Fitting a nanobody to an Enterococcus YopX family protein

How can a binder cover a surface where carboxylates sit right beside nonpolar side chains? Charged groups are costly to take out of water, while nonpolar groups gain from burial if the shapes match. This site, on a YopX family protein from Enterococcus, poses both problems at once.

The target sequence, which may be one domain of the protein, is: MIPRFRAWDKKTETIQEIESISFKEKKLVIDQKSVTWFNSDYIRNFGEVELMQSTGLKDKNGVGIFDGDVVLVNVSNGFDHLVNEKTVVQESEFHSGLICKSLASGMEYRVFKHKKMDYEYEVIGNIYENPDLLDSDLVEVD

The starting binder is a nanobody of 114 residues: DVQLQESGGGLVQAGGSLRLSCAASGSILSLHAIGWWRQAPGKEREFVARILSTGEIKLADSVKGRFTISIDSAENTLALQMNRLKPEDTAVYYCFAVRRALYWGQGTQVTVSS

Structure prediction before any mutation:
């Protein structure tokens, strides 16, 4: 499986799709249009962005789930009971891989490849574009 | 990876003041956001204050006018100045930071006696 990324671009303060990425050179090219190499506004060093790796999964609305997303988790099974639990997708402290970390409890919840254990996910924003999501454990209801 | 270490907690009488500090393992100015949450006994964590990389500050309504958040770039620390403390402010105070993820410190205890 080829890892997929998007980037928070610190220069433009926007989320950008990536055309190409070089881990050896620690550079990337933003996917906006045909860009020429190094002297383009579309070339970034890794220090100029925050990479957001895909989990490979989509939420209940077909939205891709990425590292740094703010995700509501719903589950009711024999082990967990969560109702619109606000979490941040990030690397686990205890194992390899991305998890949903609860803002209110600090608990880690796995991002299941299949809808095992009745887990449901809804992306509501991310830590870069939606900093106000981090200012409360409450879910904003429209 | 961002490592955070809180300090400055302790016991204080109601109406008193404390200053919390949070040291970060990298440049604080490189962070997207840095701030404080707290957790009272038997309760979930609640937001206290944060500063964005843009300089924008937000405080929870319950602490506005009493708490001040600031960055000391020379010392590479975040500070929370807590004035006119109330028993309801008793909690473990956690520093948090945002870069590639949401990072937490280990917490520092603040106890406000009546």
């Amino acid at each position: 499986m080829i890892p997929r990324f998007r980037a928070w671009d610190k220069k433009t303060e926007t989320i950008q799709e990536i055309e190409s990425i070089s881990f050896k050179e620690k550079k990337l090219v933003i996917d906006q249009k045909s860009v020429t190499w190094f002297n383009s506004d579309y070339i970034r060093n890794f220090g100029e962005v925050e990479l957001m790796q895909s989990t490979g999964l989509k939420d209940k609305n077909g939205v891709g789930i990425f590292d740094g997303d703010v995700v509501l988790v719903n589950v009711s099974n024999g082990f967990d009971h969560l109702v619109n639990e606000k979490t941040v997708v990030q690397e686990s402290e205890f194992h390899s891989g991305l998890i949903c970390k609860s803002l209110a409890s600090g608990m880690e919840y796995r991002v299941f490849k299949h809808k095992k254990m009745d887990y449901e996910y809804e992306v509501i924003g991310n830590i870069y574009e939606n900093p106000d999501l981090l200012d409360s454990d409450l879910v904003e209801v429209d | 990876d961002v490592q955070l270490q809180e300090s400055g907690g302790g016991l204080v009488q109601a109406g008193g003041s404390l200053r919390l500090s949070c040291a970060a393992s990298g440049s604080i100015l490189s962070l997207h956001a840095i701030g404080w949450w707290r957790q009272a006994p038997g309760k979930e964590r609640e937001f206290v204050a944060r500063i964005l990389s843009t300089g924008e500050i937000k405080l929870a309504d319950s602490v506005k006018g009493r708490f001040t958040i600031s960055i000391d770039s020379a010392e590479n620390t975040l500070a929370l100045q807590m004035n006119r403390l109330k028993p309801e402010d008793t909690a473990v105070y956690y520093c948090f930071a945002v870069r590639r993820a949401l990072y937490w410190g280990q917490g520092t205890q603040v106890t406000v006696s009546s």

Residues are numbered sequentially along each chain, without an antibody numbering scheme. Nothing here is measured: every structure and every effect on binding comes from a predictive model.

At the start, the binder's CDR2 faces a helical stretch of the target that carries Pro131, Asp132, Leu134 and Asp135. CDR3 reaches from the target's Asp67, Ile127 and Tyr128 across to Val88, Gln90 and Leu103. In CDR1, His32 hydrogen-bonds to the backbone of the target's Ile127 and Tyr128, and framework residues cover the loop at Leu103 and Ala104. Each step edits the binder and is compared with the running best, initially this design.

What happens with Ala33→Ile/Lys58→Arg, in CDR1 and CDR2? The pair is predicted to improve binding greatly. Ala33 has no lasting contact with the target, whereas the larger Ile33 reaches Pro131. Arg58 lies against the target's Asp135 and forms a salt bridge with it, as the lysine did. Elsewhere, the binder's Arg50 settles against Asp135 and its Arg100 against the target's Glu50. Isoleucine may fill a nonpolar gap, and arginine's broad guanidinium group may suit the carboxylate, but this step cannot divide the credit. Both edits enter the running best.

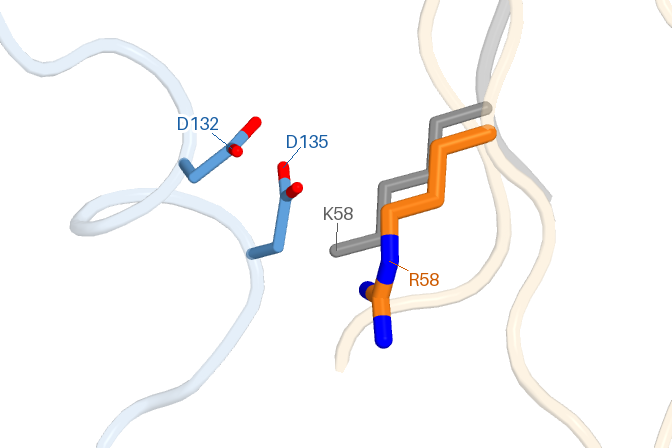
Lys58→Arg beside the target's Asp132 and Asp135, with the old side chain in gray, the new one in orange and target residues in blue. In every panel, a dashed line is a polar contact in that particular model; the description keeps to bonds found in a majority of the models.

What does Leu29→Ser do in CDR1? Predicted binding is essentially unchanged. Neither leucine nor serine makes a steady contact with the target, so trading a nonpolar side chain for a small polar one probably has little to act on. The running best keeps Leu29.

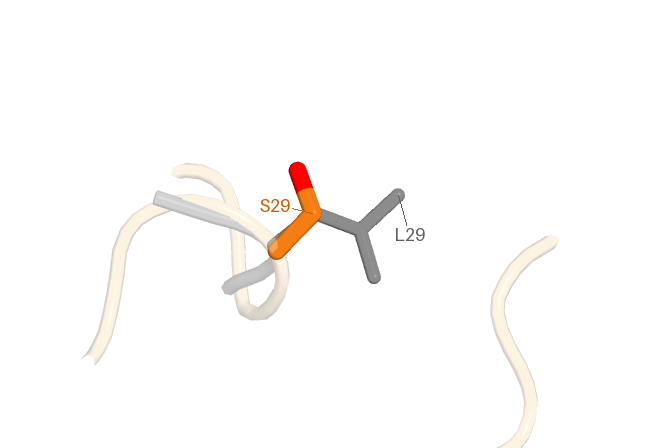
Leu29→Ser, with no target residue near enough to be drawn.

How does Leu52→Phe fare in CDR2? It is computed to be strongly unfavorable. Both side chains rest against the target's Pro131, but with phenylalanine the binder's Arg50 loses its close fit to Asp135. The binder's Glu56 also ceases to sit near the like-charged Asp132, which ought to be a relief. The rigid ring may disturb the seating of CDR2, although the contacts hardly explain so large a loss. Leu52 stays.

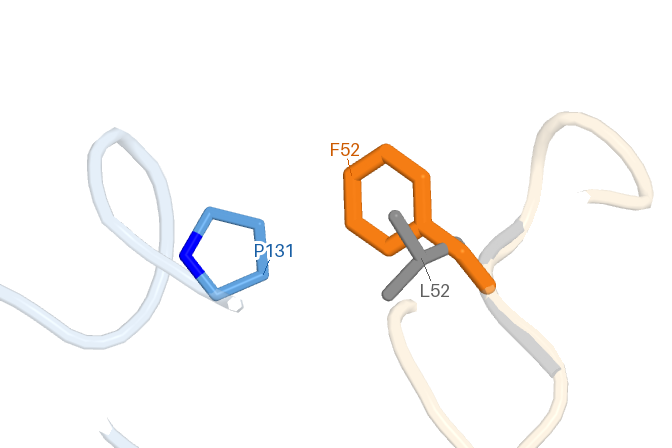
Leu52→Phe next to the target's Pro131.

What follows from Arg99→Met/Ala101→Arg in CDR3? Together they are predicted to impair binding severely. In the running best, the backbone of Arg99 hydrogen-bonds to the target's Tyr128, and Ala101 sits against Gln90. The variant cannot be placed reliably on the target, so its contacts are unknown. Moving a positive charge along the loop and putting a long side chain where a methyl group sat could each do harm. Neither edit is kept.

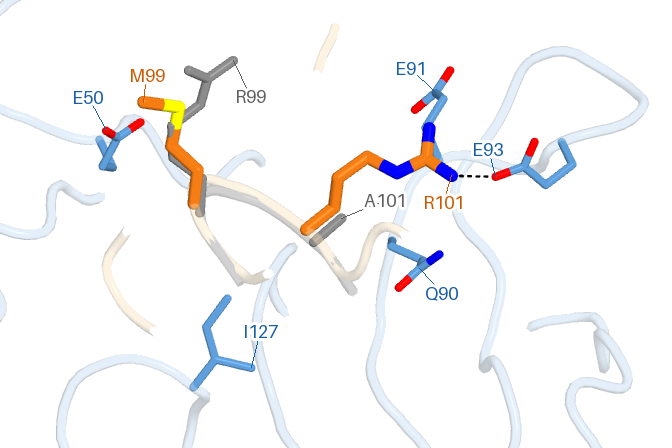
Arg99→Met/Ala101→Arg with the target's Glu50, Gln90, Glu91, Glu93 and Ile127.

What is the effect of Arg50→His in CDR2? The model finds it unfavorable. Arg50 forms salt bridges with the target's Asp132 and Asp135, while His50 only grazes Pro131, Leu134 and Asp135. The binder's Trp37 also loses contact with Ser136, and Glu56 no longer lies near Asp132. Histidine is shorter and mostly uncharged at neutral pH, so it probably cannot serve these carboxylates as arginine does. Arg50 remains.

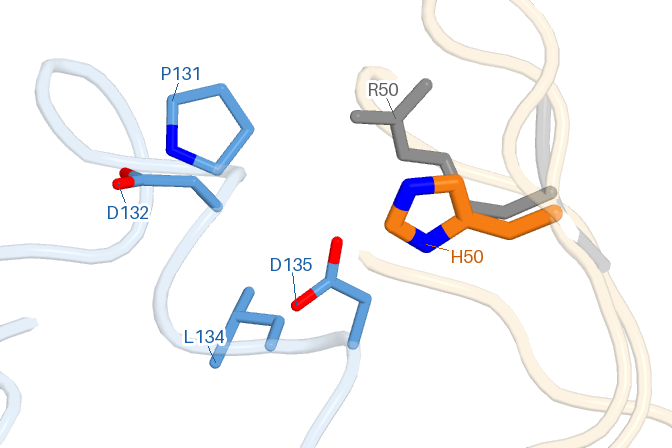
Arg50→His among the target's Pro131, Asp132, Leu134 and Asp135.

Where does Arg99→Tyr lead in CDR3? This edit is predicted to impair binding. The backbone hydrogen bond to the target's Tyr128 is lost, and Tyr99 merely brushes Glu50, Ile127 and Tyr128. The binder's Ile33 and Val98 gain contact with Leu134, but that does not make up the difference. Any residue at 99 has a backbone to offer, so the loss suggests that the side chain helps position the loop, or that its charge suits the acidic surroundings. The arginine is retained.

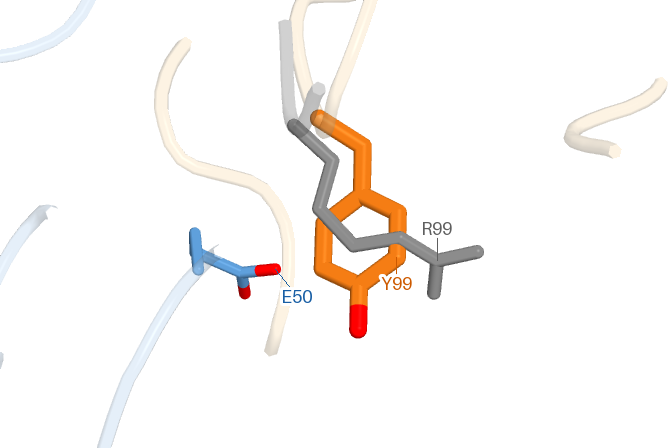
Arg99→Tyr near the target's Glu50.

And what of Arg100→Ile, also in CDR3? A large loss of binding is predicted. Arg100 lies against the target's Glu50 in the running best, and it already paired with Asp67 in the starting design. With isoleucine, the model settles on no trustworthy arrangement of the complex. A short, branched hydrocarbon offers carboxylates neither charge nor hydrogen bonds, which is the likely trouble. The edit is dropped.

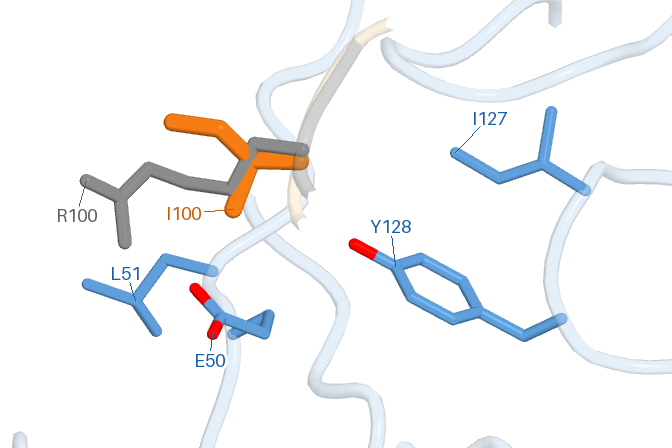
Arg100→Ile with the target's Glu50, Leu51, Ile127 and Tyr128.

How does the binder respond to Arg50→Asn/Val98→Asn, in CDR2 and CDR3? The combination is computed to be highly unfavorable, and its placement on the target is uncertain. It removes the arginine that bridges Asp132 and Asp135, and puts a polar amide where Val98 rests on the target's Ile127. The result agrees with the histidine variant in suggesting that position 50 needs length and charge, though the edit at 98 may contribute too. The running best stands.

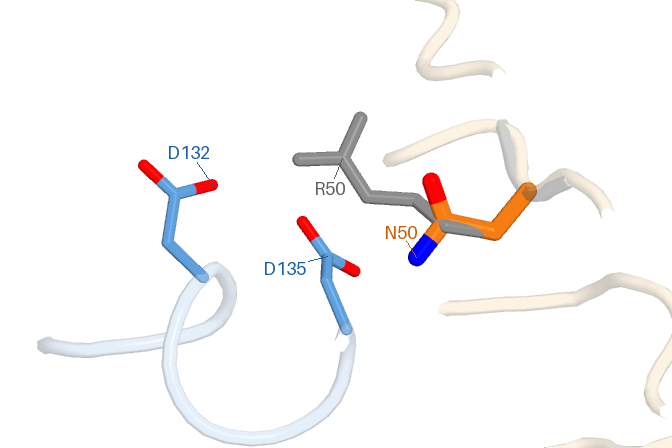
Arg50→Asn, with the variant laid onto the earlier design's pose, beside the target's Asp132 and Asp135.

What comes of Arg58→Asn/Arg100→Tyr, in the same loops? Binding is predicted to be badly impaired. Arg58 had a salt bridge to the target's Asp135 and Arg100 lay along Glu50, and no dependable pose emerges without them. Both replacements can form hydrogen bonds, but neither carries a positive charge. Since an edit at 100 alone can cause a loss of this size, the step says little about Asn58. Both arginines stay.

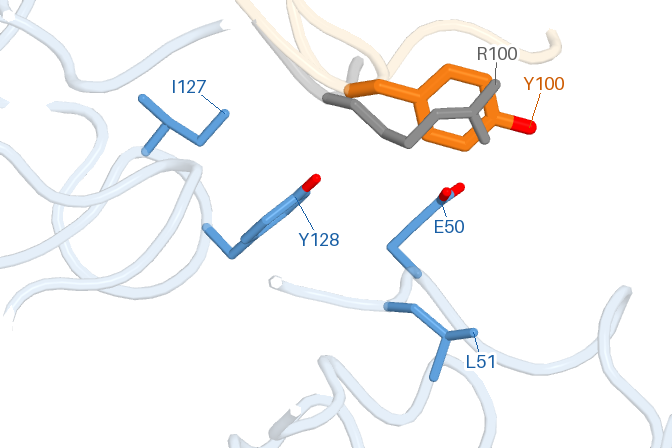
Arg100→Tyr with the target's Glu50, Leu51, Ile127 and Tyr128.

What do the CDR3 edits Arg100→Trp/Leu102→Trp bring? They are computed to be very unfavorable, leaving the binding geometry unresolved. Besides removing the arginine at the target's Glu50, they replace Leu102, which nestles against Val88 and Leu103 while its backbone hydrogen-bonds to Gln90. An indole may be too bulky there, but the missing charge at 100 could account for the result by itself. Neither tryptophan is carried forward.

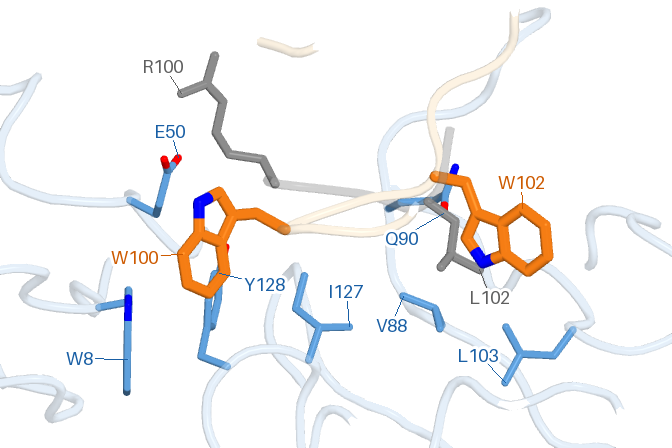
Arg100→Trp/Leu102→Trp with the target's Trp8, Glu50, Val88, Gln90, Leu103, Ile127 and Tyr128.

How does Ile33→Leu/Arg58→Lys compare with the running best? The pair is predicted to impair binding. Ile33 sits firmly against the target's Pro131, whereas Leu33 makes only glancing contact with Pro131 and Leu134. Lys58 keeps its hold on Asp135 and adds a salt bridge to Asp132. Meanwhile the binder's Trp37 loses Leu103, Arg50 fits less closely to Asp135, and Glu56 is no longer near Asp132. Because lysine still pairs well, leucine's different branching is a plausible cause, but the edits are not separated. Ile33 and Arg58 remain.

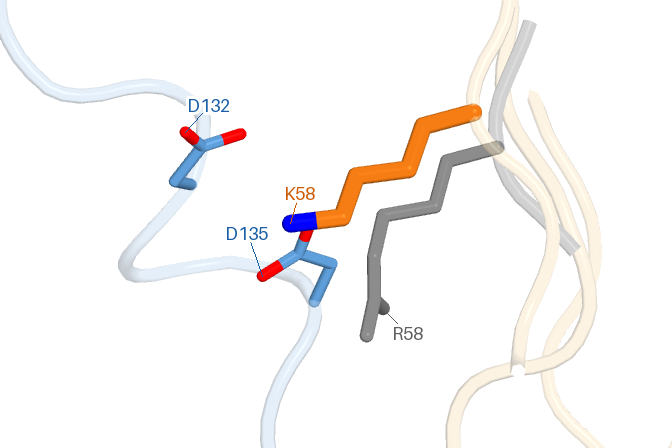
Arg58→Lys beside the target's Asp132 and Asp135.

What results from Leu102→Lys in CDR3? The computed effect is sharply unfavorable. Leucine's contacts with the target's Val88 and Leu103 and its backbone bond to Gln90 give way to a complex too uncertain to interpret. Lysine would bring a charge into a nonpolar patch, probably at a high cost in lost hydration. An acidic target evidently need not welcome positive charge everywhere. The edit is discarded.

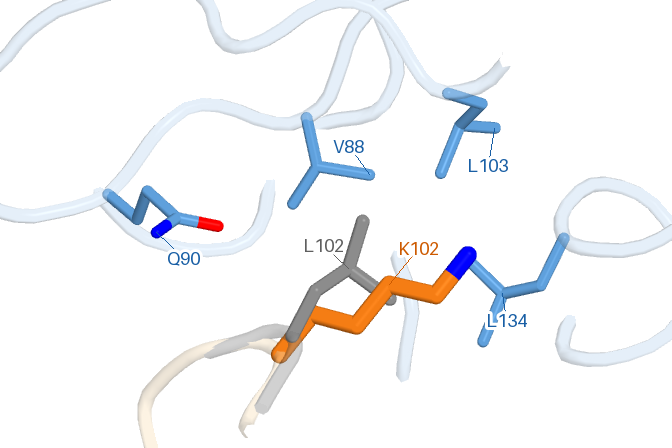
Leu102→Lys among the target's Val88, Gln90, Leu103 and Leu134.

What about Arg58→Tyr/Leu102→Asp, in CDR2 and CDR3? These edits are predicted to impair binding heavily, and the model cannot place the variant with confidence. Tyrosine cannot supply the salt bridge to the target's Asp135, and aspartate puts a carboxylate where leucine met Val88 and Leu103. Taken with the lysine variant, this suggests that charge of either sign suits position 102 poorly, though Tyr58 may share the blame. The running best is unchanged.

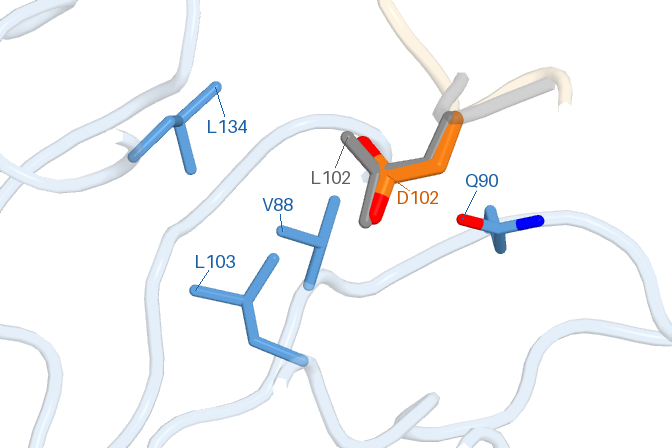
Leu102→Asp, with the variant laid onto the earlier design's pose, among the target's Val88, Gln90, Leu103 and Leu134.

How does Leu102→Met turn out? It is predicted to improve binding. Met102 preserves the contacts with the target's Val88 and Leu103 and the backbone hydrogen bond to Gln90, and it also reaches Lys101. Elsewhere, the binder's Ile33 gains Leu134 and its Phe96 gains Leu103. Methionine is nonpolar like leucine but longer and unbranched, so it may mould to the patch and let its neighbors close in. Met102 joins the running best.

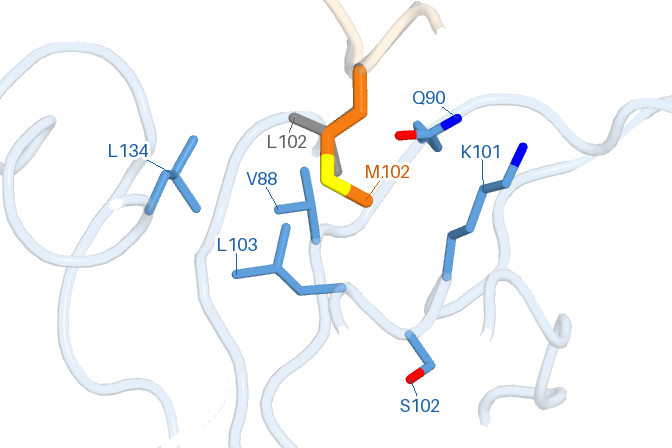
Leu102→Met with the target's Val88, Gln90, Lys101, Ser102, Leu103 and Leu134.

What does Ile33→Val change in CDR1? It is computed to be unfavorable. Ile33 now lies against both Pro131 and Leu134 of the target, while Val33 only skims Pro131. Valine has the same branching but one carbon fewer, so reach appears to matter. Alanine and leucine also make little contact here, which suggests that isoleucine offers both the length and the shape required. Ile33 is kept.

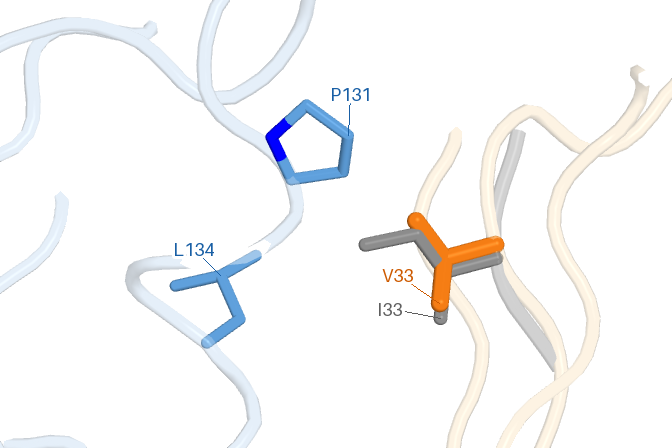
Ile33→Val beside the target's Pro131 and Leu134.

The best design overall carries Ala33→Ile/Lys58→Arg/Leu102→Met. Its interface is modelled with confidence, and it is predicted to bind far better than the start.

Its sequence is: DVQLQESGGGLVQAGGSLRLSCAASGSILSLHIIGWWRQAPGKEREFVARILSTGEIRLADSVKGRFTISIDSAENTLALQMNRLKPEDTAVYYCFAVRRAMYWGQGTQVTVSS

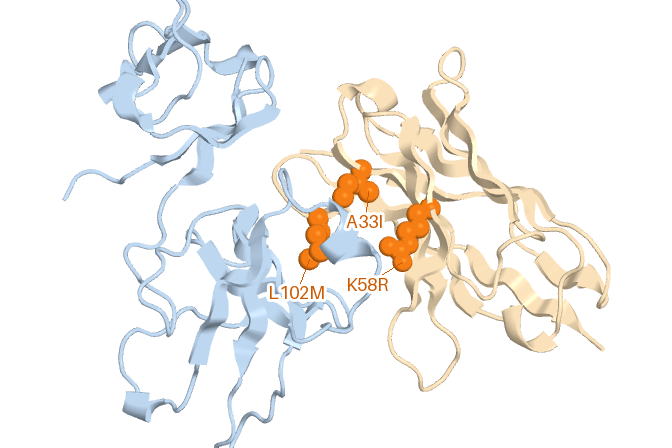
The whole final complex, with the target in pale blue, the binder in pale orange and the side chains that differ from the start as orange spheres.

What, then, does this target want from a binder? The predictions favor long, positive side chains opposite its carboxylates: Arg50 at Asp132 and Asp135, Arg58 at Asp135, and Arg100, which in the final design forms salt bridges with Glu50 and Asp67. The case is clearest for 50 and 100, since 58 is never edited alone. Arginine is also preferred at 99, where the backbone bonds to the target's Tyr128.

On the nonpolar patches, the predictions favor closely fitted aliphatic side chains: Ile33 against Pro131 and Leu134, Leu52 against Pro131, and the flexible Met102 against Val88, Lys101 and Leu103. The binder's His32, Trp37, Arg45 and Phe47 also contact the target but go untested, as do the like-charge approaches of Glu44 and Glu56. The predictions argue against neutral replacements for the interface arginines, an aromatic ring at 52, a shorter side chain at 33 and a charge at 102.